Tuning a minibinder against CheY

The starting design is a 68-residue minibinder with two main helices, and the model cannot say with confidence where it sits on its target, the chemotaxis response regulator CheY from Planctomycetota. All structures and outcomes here come from computation, not from experiment.

Target sequence: MSKPVILCIDDQREVLAALIKDLEPFAEFFDIIDAENAEDAGAVLDDMIDRGMPVALIISDHVMPGITGVALLTQIRSRGDLPHTRKLLLTGLATHEDTIRAINEAAIDQYIAKPWHADQLHETVGRLVTQYILDVYPDSYQPFLPILNQDVILDRMQHGQGPHGDR

Starting binder: SRFASRAEARAWFRENQREQFDRSARAGFRRAFARERGGRGFDEAEFEAAYEREFERHLDDLVEMVMN

This is the structural model for those sequences.
Amino acid sequence: MSKPVILCIDDQREVLAALIKDLEPFAEFFDIIDAENAEDAGAVLDDMIDRGMPVALIISDHVMPGITGVALLTQIRSRGDLPHTRKLLLTGLATHEDTIRAINEAAIDQYIAKPWHADQLHETVGRLVTQYILDVYPDSYQPFLPILNQDVILDRMQHGQGPHGDR
Amino acid sequence: SRFASRAEARAWFRENQREQFDRSARAGFRRAFARERGGRGFDEAEFEAAYEREFERHLDDLVEMVMN
């Protein structure tokens, strides 16, 4: 089974490096791939799909040259070929009502205010990739258990949307 | 934003977002369009109309983000 991808998009190399370092716990179970500009993100996604590589999560910075992270993630939603892929926005404006509304309009699953803490990132990414794994691999998620978020698994079981149990 | 109206904002986004939208979304939209039709051939005019409707929906989303 190919490892699902976590795609990180940011035009600042220092931010990408810090993000990838803090995502290191996920690297055993996910391929962590970076894109240094938004223009290339679509081509990277096309290549991944053509190679049969599943994309679990896209993490995008909001402030980038030429395009905002919200606009980019909305364009990615418009593709229609990544229906289970989760989307995370990194933003310095997490408390503004307009930013929150824009996040909802783009169908962004979660945002994190910068600067992030490693524990917060781990918890948020863990929740998002767990949702993806349960959606896409409902009968074969067990190899991912060491990195999956147990609260998400339990919530799915209680509300009848969870994976097939231990069987 | 310095847009005086929703129509002005939409026109600006239409002019300034087309290239990036096509780069980011067109190939994926085409794949999804084909899959919905069983992977068989499809009418290019129908595809173009559906794709344009999706771009117009994207513009609506952008206008809502800046006009509240």

Each variant is made from the best design so far, the incumbent, and compared with it. Substitutions are always in the binder and are dropped unless noted. CheY residues are marked as the target's.

Q: What does Q20Y+N68H do, changing a helix 1 glutamine and the terminal asparagine, neither with a reliable contact?

A: Predicted affinity is lower. The binder still has no clear placement, so contacts cannot explain why.

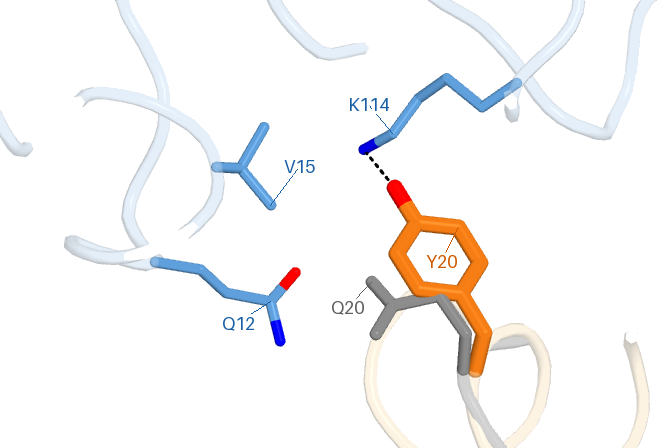
Q20Y is overlaid near target Q12, V15 and K114, with the old side chain gray, the new one orange and the target's residues blue. Dashes in these pictures mark polar contacts in a single prediction; the description keeps to bonds found in a majority of the models.

Q: How about Q20A+S24R, at two helix 1 positions without known partners?

A: This variant is inferior by the score, and its position remains too uncertain to suggest a cause.

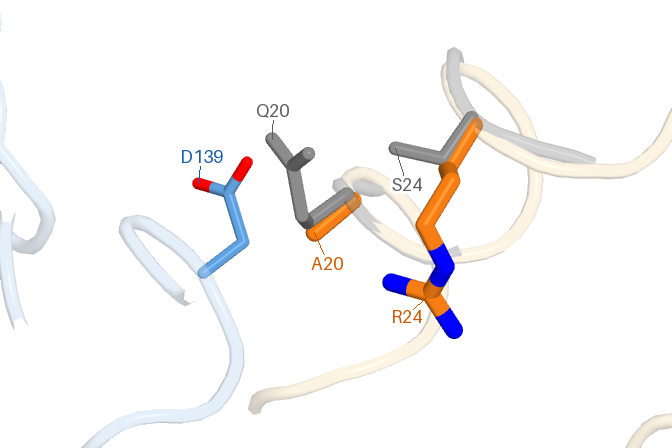
Q20A+S24R is shown in overlay with target D139.

Q: And Q20F+L62M, which changes one residue in each helix, again with no established contacts?

A: Predicted affinity is far higher, and this becomes the incumbent. The binder now has a defined site: F20 lies against target A38, E39, G66 and I67, and M62 against target A71 and T74. A nonpolar ring plausibly suits this patch better than a small alanine or the more polar glutamine and tyrosine, though neither substitution is tested alone.

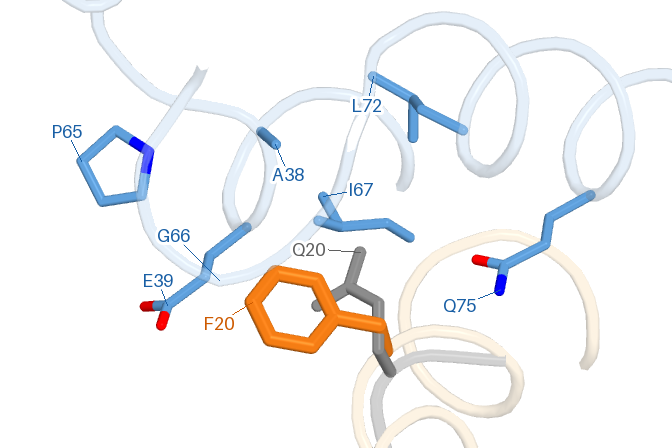
Q20F is shown with target A38, E39, G66 and I67.

Q: What comes of N16H+S24T? N16 has no lasting contact, while S24 hydrogen-bonds to target Q75 and makes a backbone hydrogen bond with target R79.

A: The pair is predicted to be advantageous, and both are kept. T24 retains the backbone bond and trades the other for packing against target Q75 and I76, while binder A25 now meets target S78. Since H16 finds no steady partner, threonine's extra methyl is the likelier cause, though unproven.

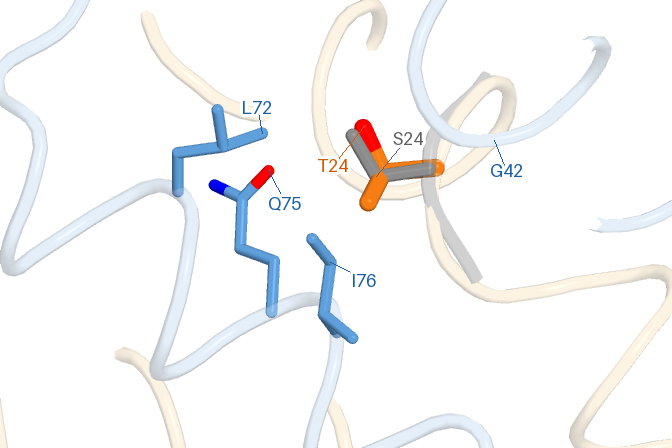
S24T is shown with target G42, L72, Q75 and I76.

Q: A25 and E54 both rest on target S78, and E54 also hydrogen-bonds to it. How does A25P+E54R fare?

A: It is far less likely to bind, by the model, and loses its defined placement. Proline may disrupt helix 1, and arginine brings positive charge toward target R77 and R79.

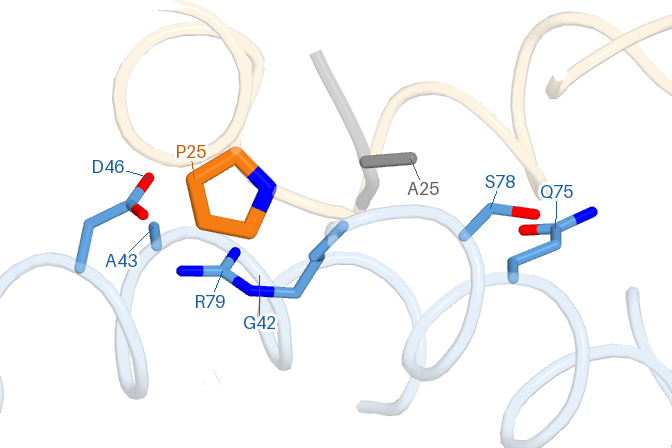
A25P is overlaid near target Q75, S78 and R79.

Q: A32 nestles against target G80. What does A32D do?

A: It is predicted to be very damaging, leaving no reliable docking. Aspartate is probably a poor fit in a close space beside the negative charge of target D81.

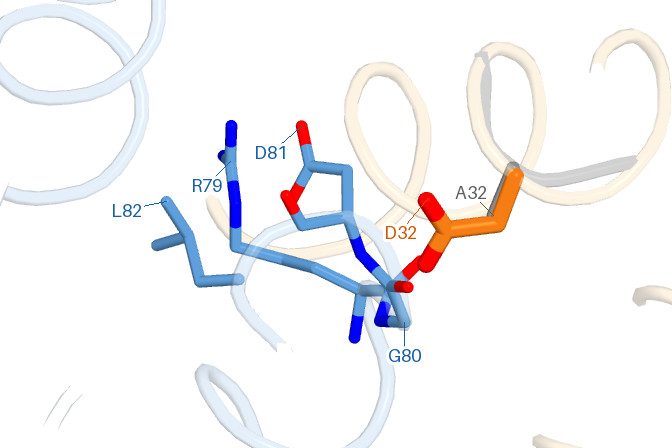
A32D is overlaid near target R79, G80 and D81.

Q: What about E54D+D61L? E54 hydrogen-bonds to target S78, and D61 forms a salt bridge with target R77 while lying near the like-charged target E105.

A: Predicted affinity is much lower, and the binding site becomes uncertain. The shorter aspartate may miss the serine, and leucine cannot form a salt bridge.

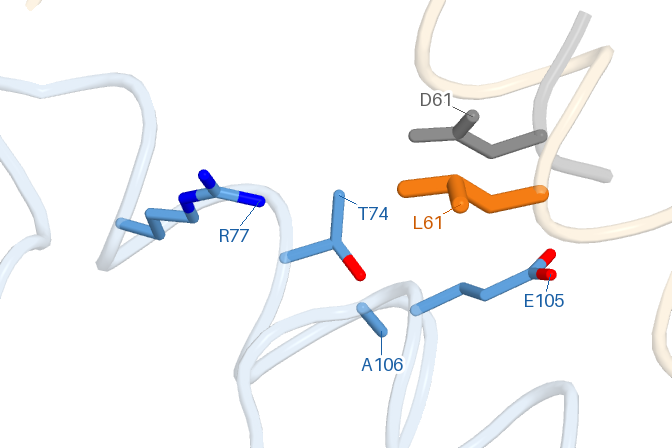
D61L is shown with target T74, R77 and E105.

Q: A27 only grazes target D46. What happens with A27S?

A: The variant is superior by the score and takes over as incumbent. S27 hydrogen-bonds to target D46, so the gain likely comes from giving that carboxylate a donor with little added bulk.

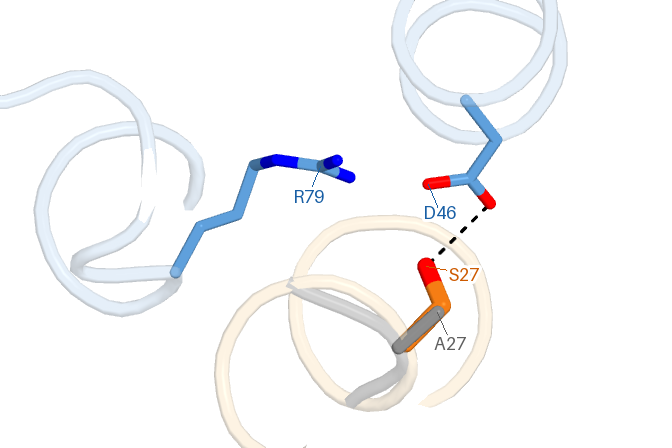
A27S is shown with target D46 and R79.

Q: F21 covers target Q75 and S78, and R23 leans on target E39. How does F21W+R23I compare?

A: It is far inferior by the score, with no dependable placement. Tryptophan may be too large, or the acidic target residue may favor a positive neighbor.

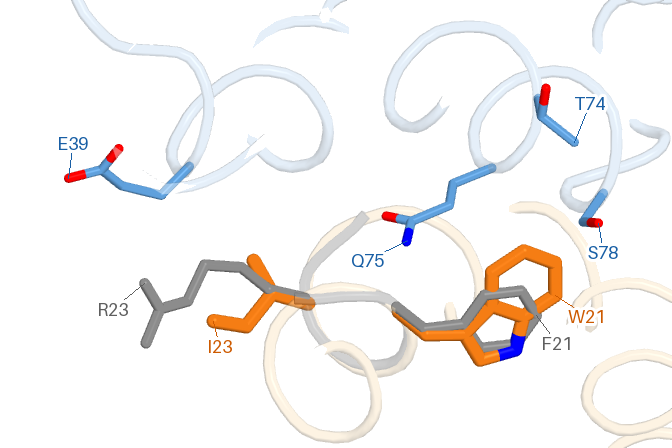
F21W+R23I is overlaid near target E39, Q75 and S78.

Q: What follows from F29L+R31L? F29 shares a backbone-to-backbone hydrogen bond with target R79. R31, though near that arginine, forms salt bridges with target D46, D50 and D81 and touches target I49.

A: Predicted affinity is far lower, and the model cannot settle on a complex. Losing the positive charge amid those aspartates is a likely contributor.

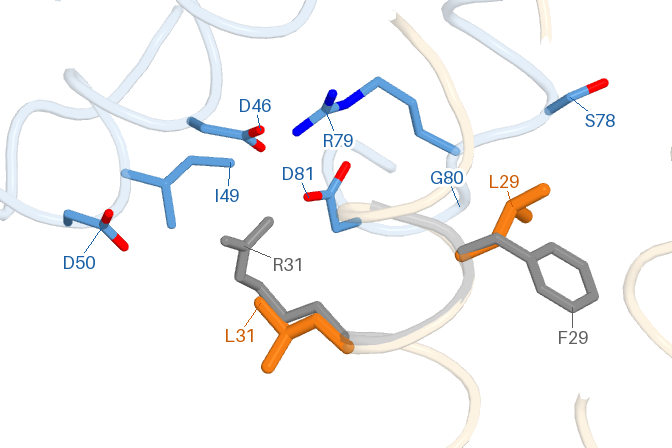
F29L+R31L is overlaid near target D46, D50, R79 and D81.

Q: M65 fits against target V70, R101 and A102, while N68 brushes target E97 and R101. What does M65L+N68H bring?

A: It is predicted to be highly damaging. Neither new residue holds a contact, and the binder shifts, separating its Q17, R23 and D61 from target Q75, E39 and R77, respectively. Branched leucine may not fit where flexible methionine does.

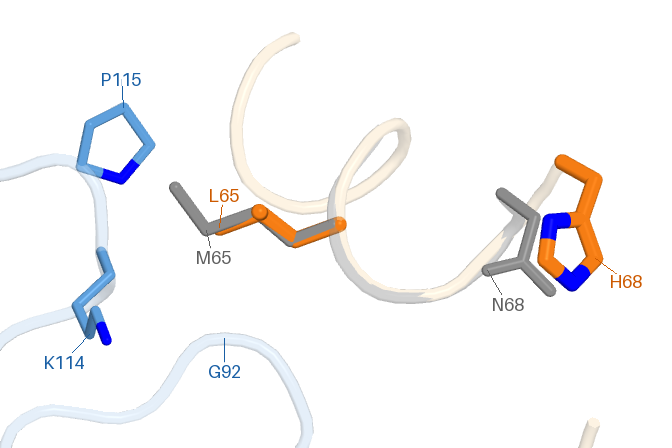
M65L+N68H is overlaid near target G92, K114 and P115.

Q: How about A32I+E54V, at the residues touching target G80 and S78?

A: By the model, binding is much less likely, and no clear arrangement emerges. Isoleucine may crowd the target loop, while valine cannot replace glutamate's hydrogen bond.

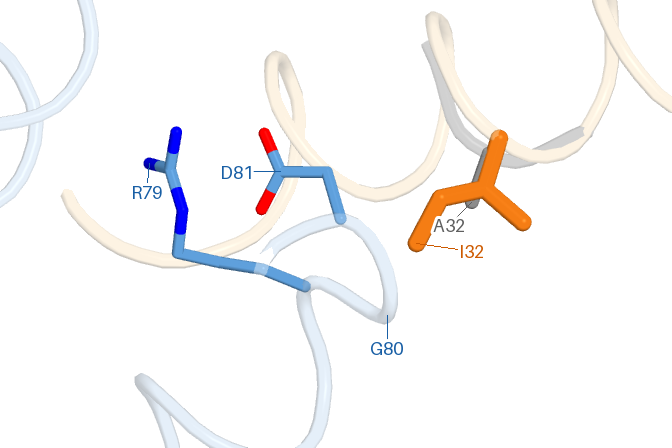
A32I is overlaid near target R79, G80 and D81.

Q: What does F29H+R31I do, at the backbone link to target R79 and the bridges to the target's aspartates?

A: The variant is far inferior by the score and cannot be placed reliably. Isoleucine, like leucine, offers the aspartates no charge, although the histidine may share the blame.

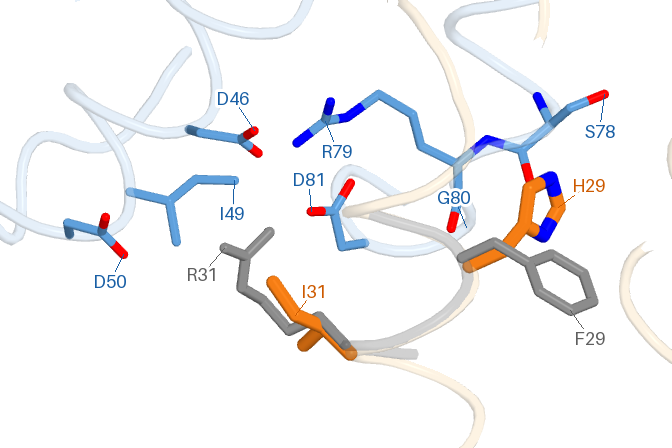
F29H+R31I is overlaid near target D46, D50, R79 and D81.

Q: A25 touches target S78, and M65 the patch around target V70. What is the effect of A25K+M65L?

A: Predicted affinity is much lower. The binder docks elsewhere, with K25 salt-bridged to target E123 and L65 against target Y141 and I153. These contacts probably reflect a spoiled fit at the original site more than a useful alternative.

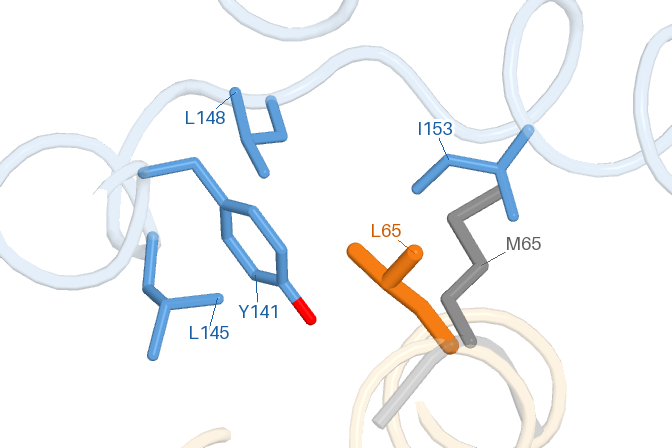
M65L is overlaid near target Y141, L145, L148 and I153.

Q: And R31Y+M65Y, putting tyrosines where the binder meets the target's aspartate cluster and its V70 patch?

A: This is predicted to be severely damaging, and the placement becomes unclear. One ring removes a well-matched charge, and the other may be too rigid for methionine's spot.

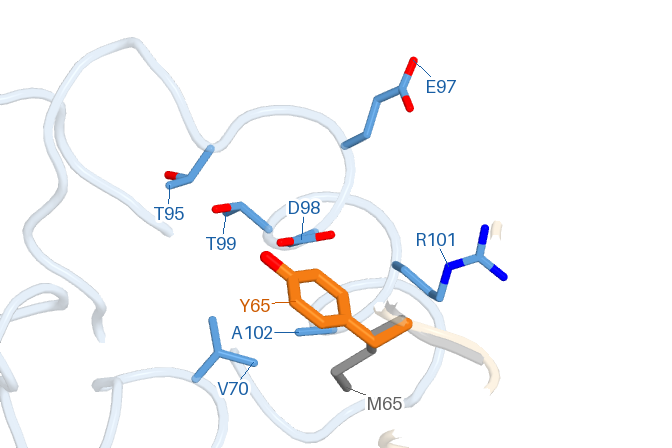
M65Y is overlaid near target V70, R101 and A102.

Q: F21 rests on target Q75 and S78, and M62 on target A71 and T74. How does F21Q+M62R do?

A: It is far less likely to bind, by the model, which finds no convincing site. Both substitutions make a nonpolar side chain polar, presumably weakening the packing along this target helix.

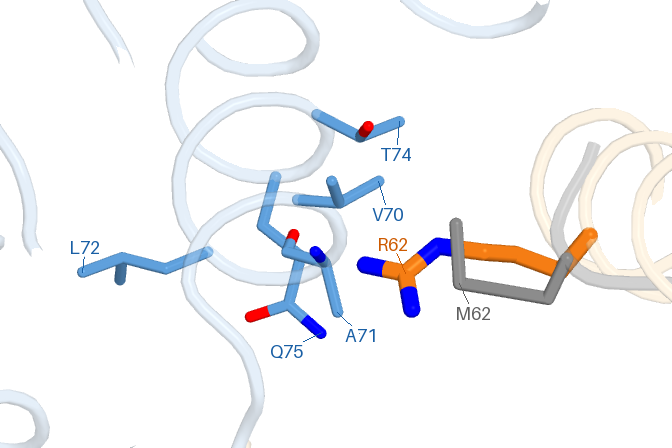
M62R is overlaid near target V70, A71 and T74.

Q: G28 lies just within reach of target D46, R79 and D81. What comes of G28L?

A: Predicted affinity is far lower, with no trustworthy docking. Glycine probably lets the helix approach so closely that leucine has no room, so a light contact need not mean an empty pocket.

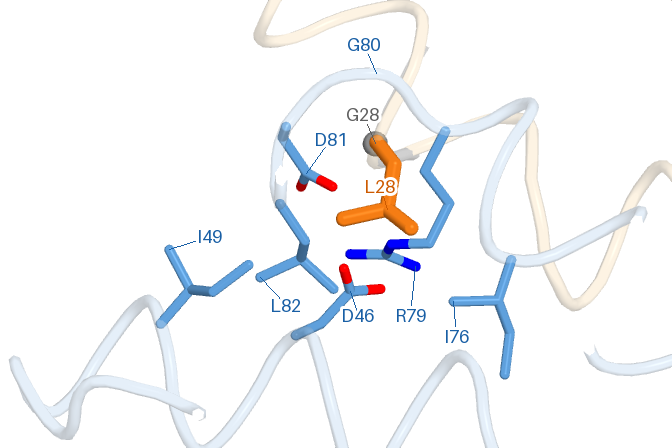
G28L is overlaid near target D46, R79 and D81.

Q: What about A32S+D61E, at the contact with target G80 and the salt bridge to target R77?

A: The pair is predicted to be tolerated, scoring about the same, so the incumbent stays. S32 still touches target G80 and adds a hydrogen bond to the backbone of target R79. E61 keeps the bridge and is no longer close to target E105. These apparent gains bring no clear net benefit.

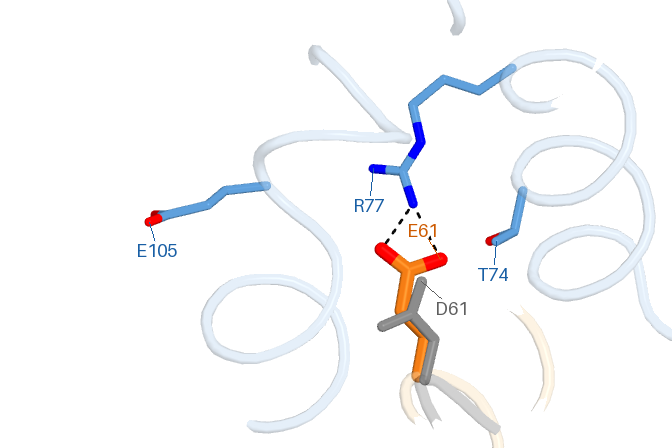
D61E is shown with target T74, R77 and E105.

Q: F29 bonds to target R79 through its backbone. What does F29K do?

A: The variant is far inferior by the score and has no secure placement. The contacts do not explain this, since lysine offers the same backbone. Perhaps the ring supports the binder's own fold.

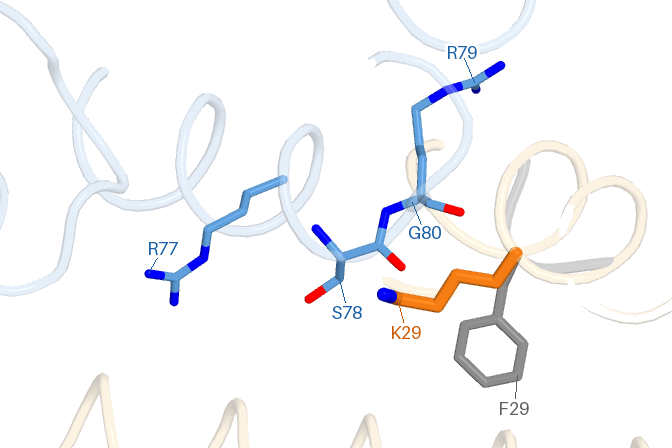
F29K is overlaid near target R77, S78, R79 and G80.

The best design overall is N16H+Q20F+S24T+A27S+L62M, with a confidently modelled interface and far higher predicted affinity than the start.

Final binder: SRFASRAEARAWFREHQREFFDRTARSGFRRAFARERGGRGFDEAEFEAAYEREFERHLDDMVEMVMN

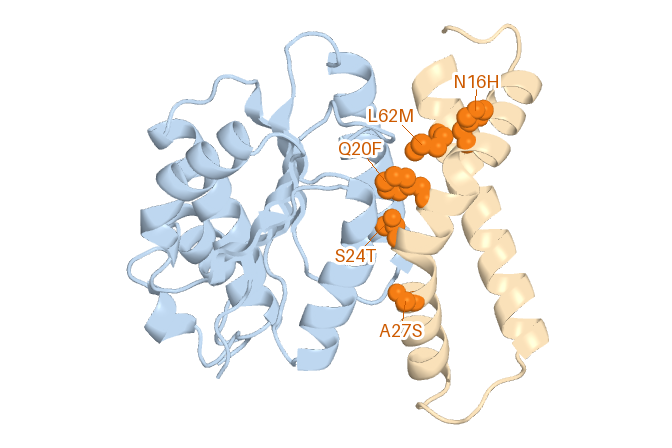
The final complex has the target in pale blue, the binder in pale orange and the side chains that differ from the start as orange spheres.

What does this target want? The predictions favor nonpolar packing from both binder helices: phenylalanines at 20 and 21, methionines at 62 and 65, and a compact threonine at 24. Around these they favor matched polar groups, with R31 facing target D46, D50 and D81, S27 bonding to target D46, E54 reaching target S78, and either acid at 61 pairing with target R77. Binder Q17 and H58 also bond to target Q75, and binder E64 to target R101, though none of these three is varied.

The predictions also favor keeping close approaches small, with glycine at 28 and alanine or serine at 32, and retaining F29. The clearest things to avoid are bulk at 28, an acid at 32 and lysine at 29. Replacing A25, F21, R31, E54 or M65 also looks costly, although that evidence comes only from paired substitutions.